# Mutating a helical minibinder against an IPExxxVDY family protein

A tyrosine stood out from a helix of the target, an IPExxxVDY family protein from Psychroflexus, offering a broad ring for packing and a hydroxyl for hydrogen bonding. The starting design, a 79-residue minibinder, laid its first two helices around this ring. Every structure and binding effect described here was predicted by computation rather than measured.

Target sequence: MKKNKLVLEQVVSTDFLLIGINASTEMYQLAYYINKKVNINFKRAERDIDFYYANAIALYQWYEYYSKDLQSKVYFVANKSYSKETNMNSTGNLFAENNKEELKLRYLIPEFKNVDYFIKVEETTLDQINYKSLLFQLNTIKQISTAYQIDIQKLKTPENLIFY

Starting binder sequence: NPPKTIRELPDVILDAINNPREEVEIDAELEEKVEELFDLFEDAIEAGEDSETIAAKLDEAIDELRDKTQEAKERRRRQ

Backbone model:
Amino acid sequence: MKKNKLVLEQVVSTDFLLIGINASTEMYQLAYYINKKVNINFKRAERDIDFYYANAIALYQWYEYYSKDLQSKVYFVANKSYSKETNMNSTGNLFAENNKEELKLRYLIPEFKNVDYFIKVEETTLDQINYKSLLFQLNTIKQISTAYQIDIQKLKTPENLIFY
Amino acid sequence: NPPKTIRELPDVILDAINNPREEVEIDAELEEKVEELFDLFEDAIEAGEDSETIAAKLDEAIDELRDKTQEAKERRRRQ
Repeated sequence: MKKNKLVLEQVVSTDFLLIGINASTEMYQLAYYINKKVNINFKRAERDIDFYYANAIALYQWYEYYSKDLQSKVYFVANKSYSKETNMNSTGNLFAENNKEELKLRYLIPEFKNVDYFIKVEETTLDQINYKSLLFQLNTIKQISTAYQIDIQKLKTPENLIFY
Repeated sequence: NPPKTIRELPDVILDAINNPREEVEIDAELEEKVEELFDLFEDAIEAGEDSETIAAKLDEAIDELRDKTQEAKERRRRQ
């Protein structure tokens, strides 16, 4: 009846294609250029990714699309965001005028600080030809400085790239 | 309804220029108008304008873009 936990847990795949993108254009503008050039129609996710650090919260922008051609979910996510410090320490200075939050640059995937954005293609039937075609198309976008495959075996925190 | 925060305005822009059933090829003139819209938004942010003022400017510019897009669709359909 239930192959139960055994089948599901053993078959759960973490295989995915990860593309790093370097670009200085604002993320919503880059989504427009990607949507125009590539057969993908990214739409902003309803809620940003809330990522909690000890005394801080960072919000990472992300976009999603289900591609019928790739038969998979595709994601476009910011790797960089400024954290908003919690107010627990805002009363430390008696003369402070409502202490301003100190913004700190955070990374969704800290081992890849040089990456501005990721494109993730979920576990798929994606073959090497489709992958290279996607990379080629991305690299033709004027606003993209470079797009390249990231070896997912080098990820230390792959769980940070799980989107619901 | 205007966006509640400046963070929501990029969503409005992208939704306005992306149409899931869009068959119209964006030509150079329409692309230029989109880039002018991007500049309008980023300039207003840099100037420190509040979200309500920015939203009003964007609504006007988005309406103009939609009108131009519709004109282009009608010309192509007639040809």

That tyrosine was the target's Y32, flanked by Y28 and Y33. Each mutant was made from the best design so far, called the incumbent, and compared with it.

## L14A and E31K

The calculation strongly disfavored L14A with E31K. Binder L14, in helix 1, had packed against target Y32 and Y63, while E31, in helix 2, had formed a salt bridge with target K36. The mutant had no reliable predicted pose. Alanine probably left a hollow and lysine brought like charges together, but their effects could not be separated.

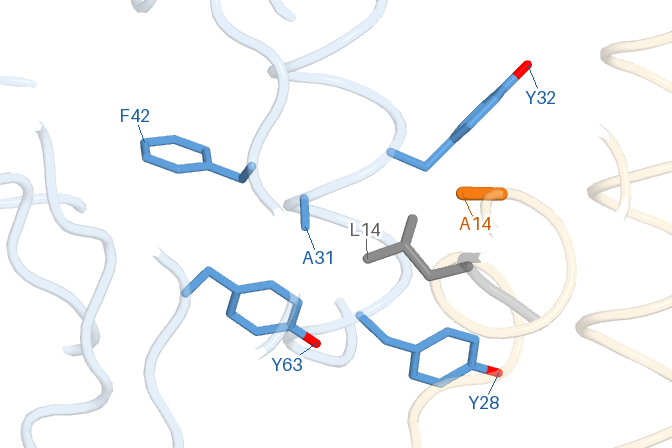
L14A laid onto the incumbent's pose, with the old side chain gray, the new one orange, and target Y28, A31, Y32, F42 and Y63 blue. In every panel, a dashed line is a polar contact in that particular model; the text goes by what most predictions agree on, which may be fewer bonds.

## D11L and I17F

D11L with I17F was heavily disfavored. In binder helix 1, D11 had lain against target R44 in a salt bridge, and I17 had touched target Y32. Leucine could not pair with the charge, and phenylalanine may have crowded the tyrosine, although no dependable complex emerged to confirm either explanation.

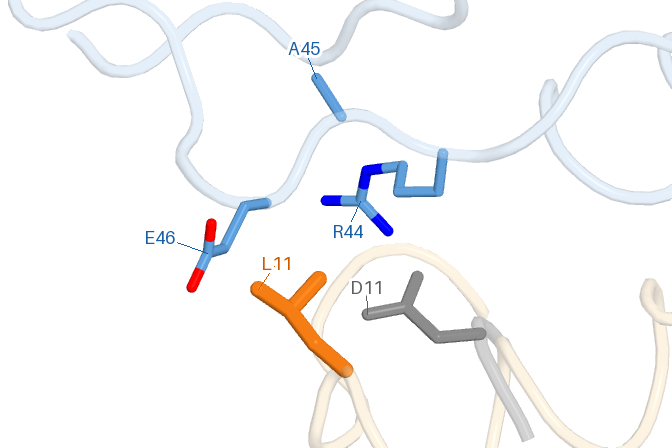
D11L overlaid on the incumbent's pose, near target R44, A45 and E46.

## E42L

The single mutation E42L was disfavored by a wide margin. Binder E42, in helix 2, had sat near the like charge of target E26 but also made a hydrogen bond to target Y28. Leucine could do neither, and the binder's placement became uncertain. The polar contact apparently mattered more than relief from repulsion.

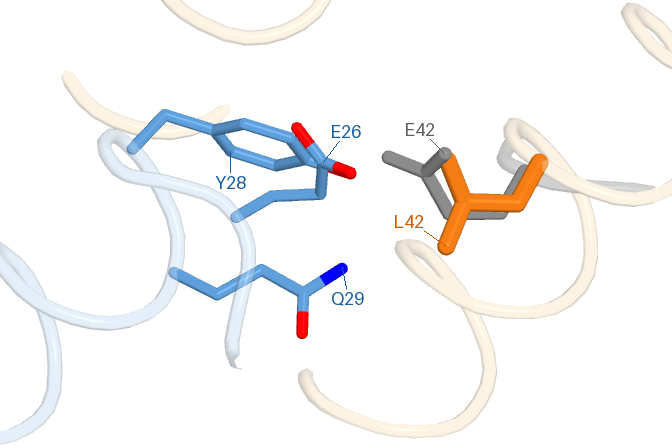
E42L on the incumbent's pose, beside target E26, Y28 and Q29.

## E31L and F38L

Combining E31L and F38L gave a mutant that the calculation strongly disfavored. The ring of binder F38, in helix 2, had nestled among target Y28, Q29, Y32 and Y33. The smaller leucine probably filled this space poorly, while E31L removed the charge partner of target K36. Either could explain the lack of a convincing pose.

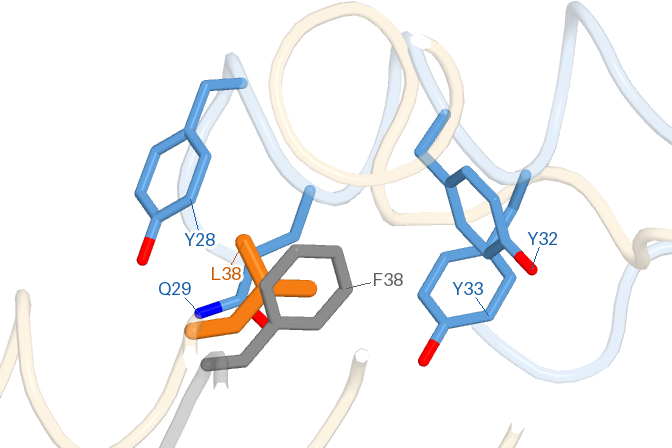
F38L on the incumbent's pose, among target Y28, Q29, Y32 and Y33.

## I17T, E31D and E42I

Together, I17T, E31D and E42I were sharply disfavored. Threonine offered target Y32 less nonpolar surface, aspartate shortened the reach toward target K36, and isoleucine could not keep the hydrogen bond to target Y28. With no trustworthy pose, the cause stayed unresolved, though the result resembled that of E42L.

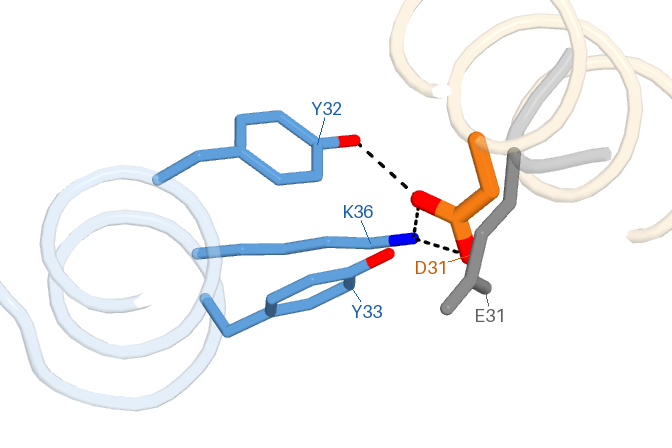
E31D with target Y32, Y33 and K36.

## P20E, V34A and E35P

The calculation heavily disfavored the mutant carrying P20E, V34A and E35P, and could not place it reliably. Binder P20 had only grazed target N41, whereas V34 had packed against target Y32 and E35 had hydrogen-bonded to target Y33. Alanine probably reduced the packing, and proline, lacking a backbone amide hydrogen, may have distorted helix 2.

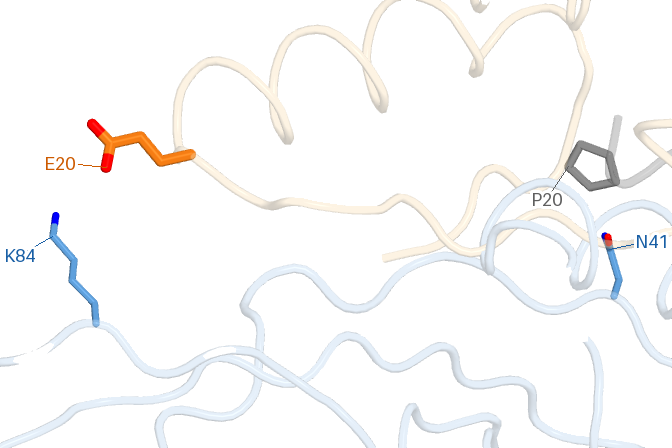
P20E superimposed on the incumbent's pose, near target N41 and K84.

## R7I, D11S and F41A

R7I, D11S and F41A were strongly disfavored as a set. Binder R7 had formed a salt bridge with target D48, despite lying near target R44, which paired with binder D11. Binder F41 had rested on target Y28. Removing both charges and the ring plausibly left too little to define an orientation, and no settled pose was found.

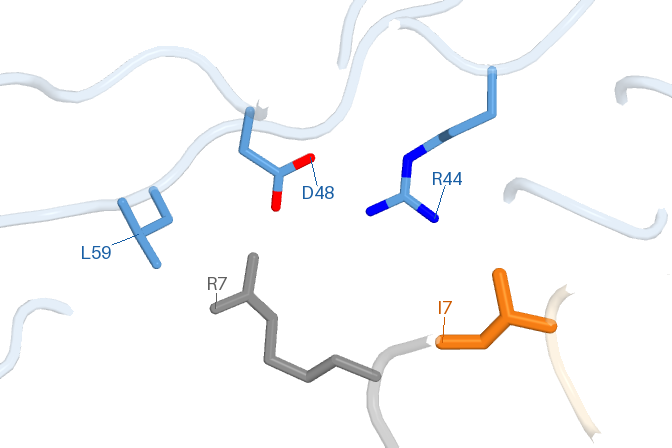
R7I on the incumbent's pose, with target R44, D48 and L59.

## P10A

P10A alone was greatly disfavored by the calculation. Binder P10, in helix 1, had packed against target Y28, and the alanine mutant yielded no credible complex. Proline rings sit well on aromatic faces and also restrict the backbone, so the loss may have involved packing, local shape or both.

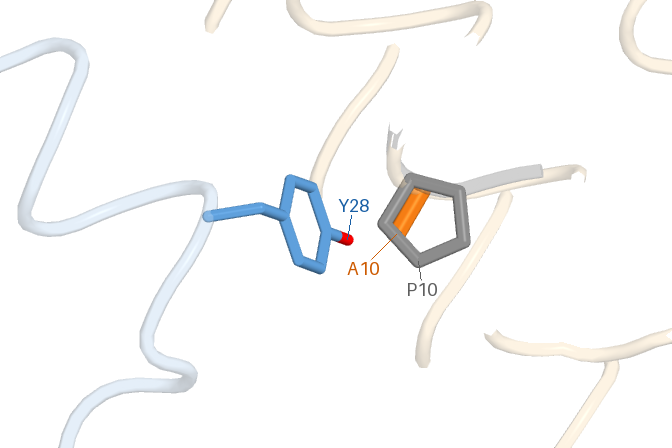
P10A beside target Y28.

## R21M, A28D and V34I

The calculation favored R21M, A28D and V34I, and this mutant became the incumbent. Binder I34 packed against target Y32 as valine had, with a slightly larger nonpolar side chain. Binder positions 21 and 28 made no persistent target contact before or after. The gain could not be assigned to any one mutation.

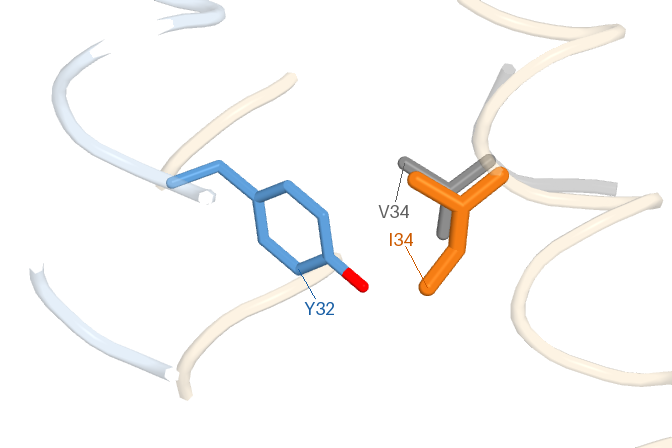
V34I beside target Y32.

## R66F

R66F was disfavored, and the incumbent stood. Neither residue at this position in binder helix 3 engaged the target consistently, so contacts did not explain the result.

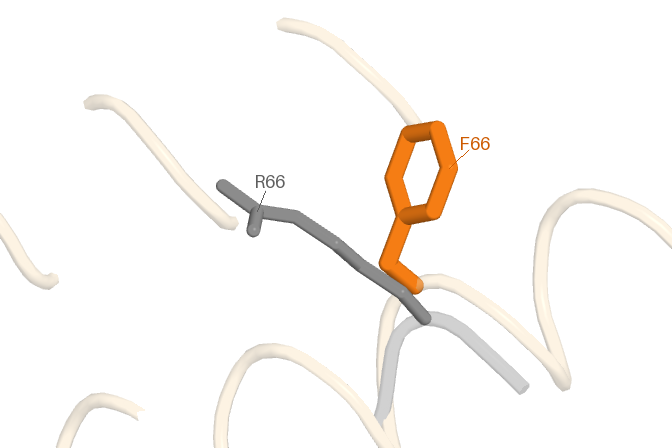
R66F, with no target residue near enough to draw.

## I34T

The calculation disfavored I34T. Binder T34 still packed against target Y32 and added a hydrogen bond to it, while binder N18 and P20 gained contacts with target N35 and N41, respectively. However, binder E31 lost its salt bridge to target K36, and E35 its hydrogen bond to target Y33. A polar residue here may have shifted helix 2 at a net cost.

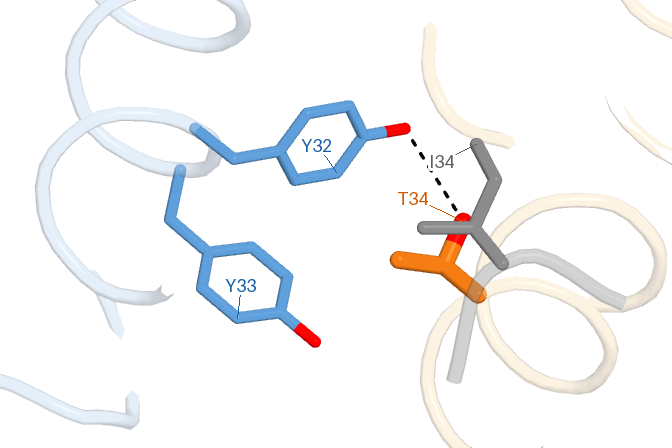
I34T with target Y32 and Y33.

## A61G

A61G was favored by the calculation and carried forward. Position 61, in binder helix 3, had no lasting target contact with either residue, but binder M21 now packed against target Y32 and N35. Glycine usually destabilizes helices, yet removing a methyl group here may have let the bundle settle differently.

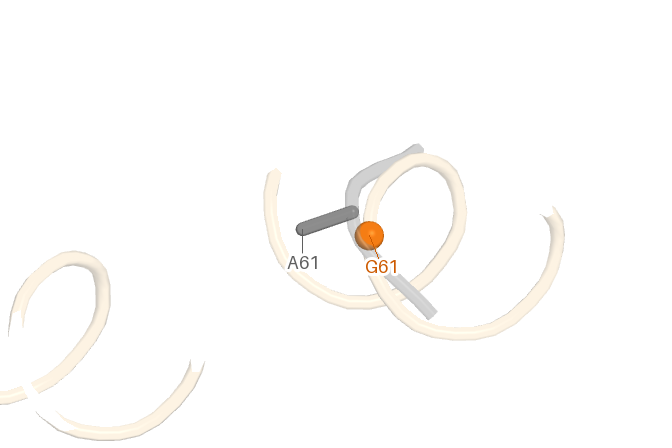
A61G, with no target residue within drawing range.

## P20V and A72V

The pair P20V and A72V was favored, giving a new incumbent. Neither position, in binder helices 1 and 3, held a steady target contact before or after. Elsewhere, binder N18 gained a hydrogen bond to the backbone of target F42, and binder E31 packed against target Y32. Binder R7 lost both its salt bridge to target D48 and its closeness to target R44. The benefit seemed indirect, and neither mutation was tested alone.

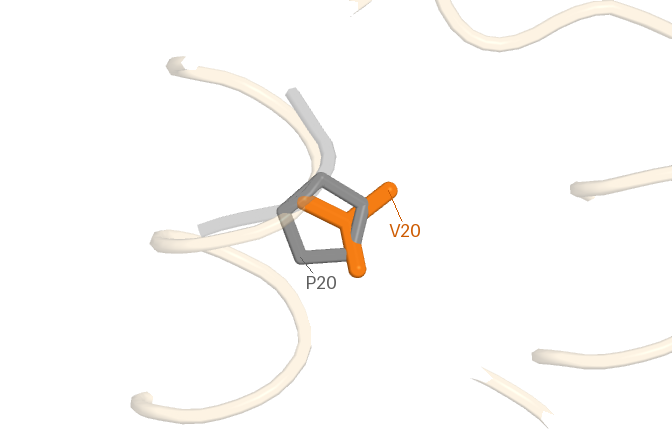
P20V, with no target residue close enough to show.

## E35V

The calculation was essentially indifferent to E35V, so the incumbent kept glutamate. Binder E35 had hydrogen-bonded to target Y33, which valine merely brushed. That bond appeared dispensable in this background.

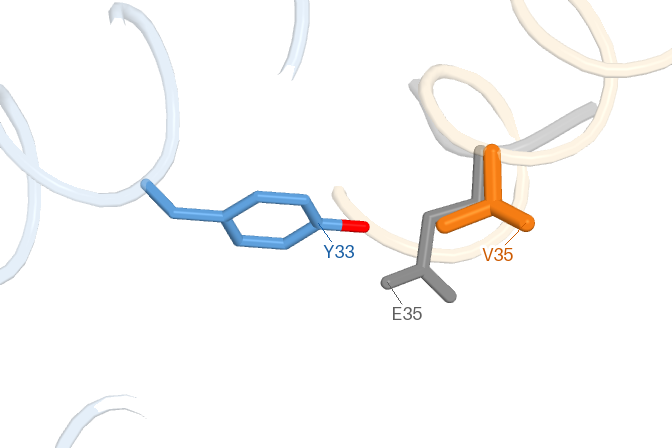
E35V beside target Y33.

## I34V

The reversion I34V was neither favored nor disfavored, and isoleucine stayed. Valine preserved the packing against target Y32, while binder loop residue I26 gained contact with that ring and a backbone hydrogen bond to target K36. Either branched nonpolar residue seemed adequate at position 34. Since threonine resembles valine in shape, its earlier penalty probably reflected polarity, although the backgrounds differed.

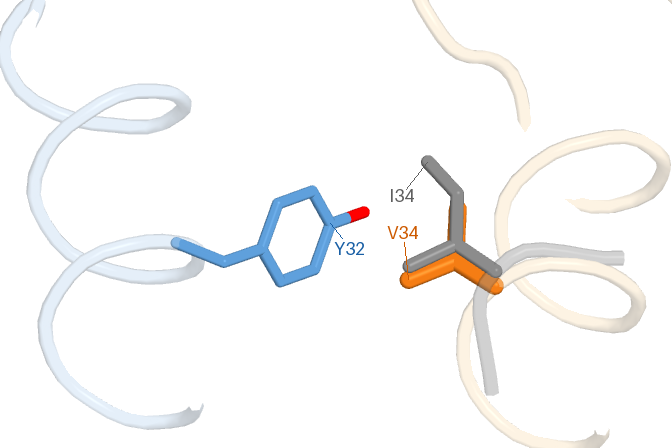
I34V beside target Y32.

## N18A, I26P and F38H

N18A, I26P and F38H were strongly disfavored by the calculation, which found no reliable pose. Binder N18 had hydrogen-bonded to target N35, N41 and the F42 backbone, which alanine's methyl group could not do. Proline may have reshaped the loop where binder I26 touched target K36, and histidine put a smaller, more polar ring among the target's tyrosines. Their separate costs remained unknown.

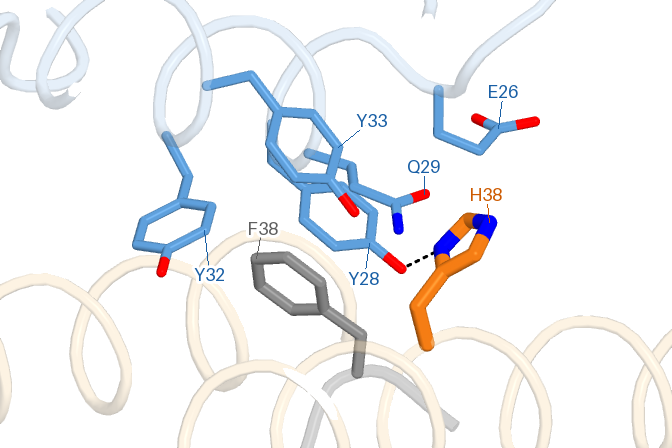
F38H with target E26, Y28, Q29, Y32 and Y33.

## The final design and the target's preferences

The best design carried P20V, R21M, A28D, V34I, A61G and A72V. The calculation strongly favored it over the start, and its interface was predicted with confidence.

Final binder sequence: NPPKTIRELPDVILDAINNVMEEVEIDDELEEKIEELFDLFEDAIEAGEDSETIAAKLDEGIDELRDKTQEVKERRRRQ

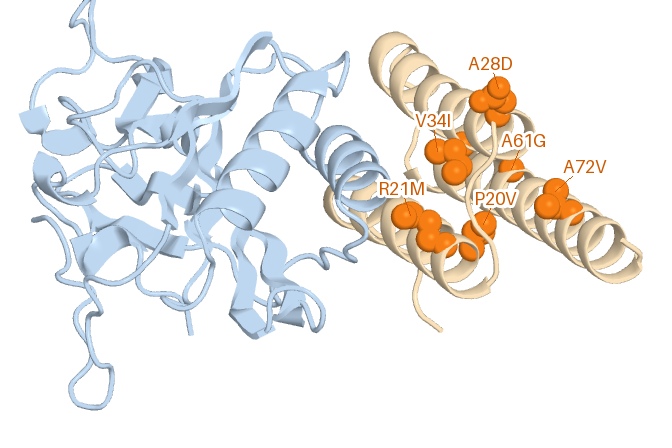
The final complex, with the target pale blue, the binder pale orange, and side chains that differ from the start as orange spheres.

The predictions favored a nonpolar binder face over the target's tyrosines. Binder P10, I13 and F41 covered target Y28, while binder L14, I17, M21 and an isoleucine or valine at 34 surrounded target Y32. The aromatic ring of binder F38 spanned both patches.

Around this core, the favored designs kept acidic binder residues at 11 for target R44, at 31 for target K36 and at 42 for target Y28. The amide of binder N18 served target N35, N41 and F42. Support was most direct for binder P10, E42 and a nonpolar residue at 34, which were tested singly; the other assignments rested on combined mutations or modelled contacts.

The predictions tolerated valine at binder position 35. They argued against alanine at 10, threonine at 34, a hydrophobic replacement at 42, phenylalanine at 66, and combinations that trimmed the packing on the tyrosines while removing nearby polar partners.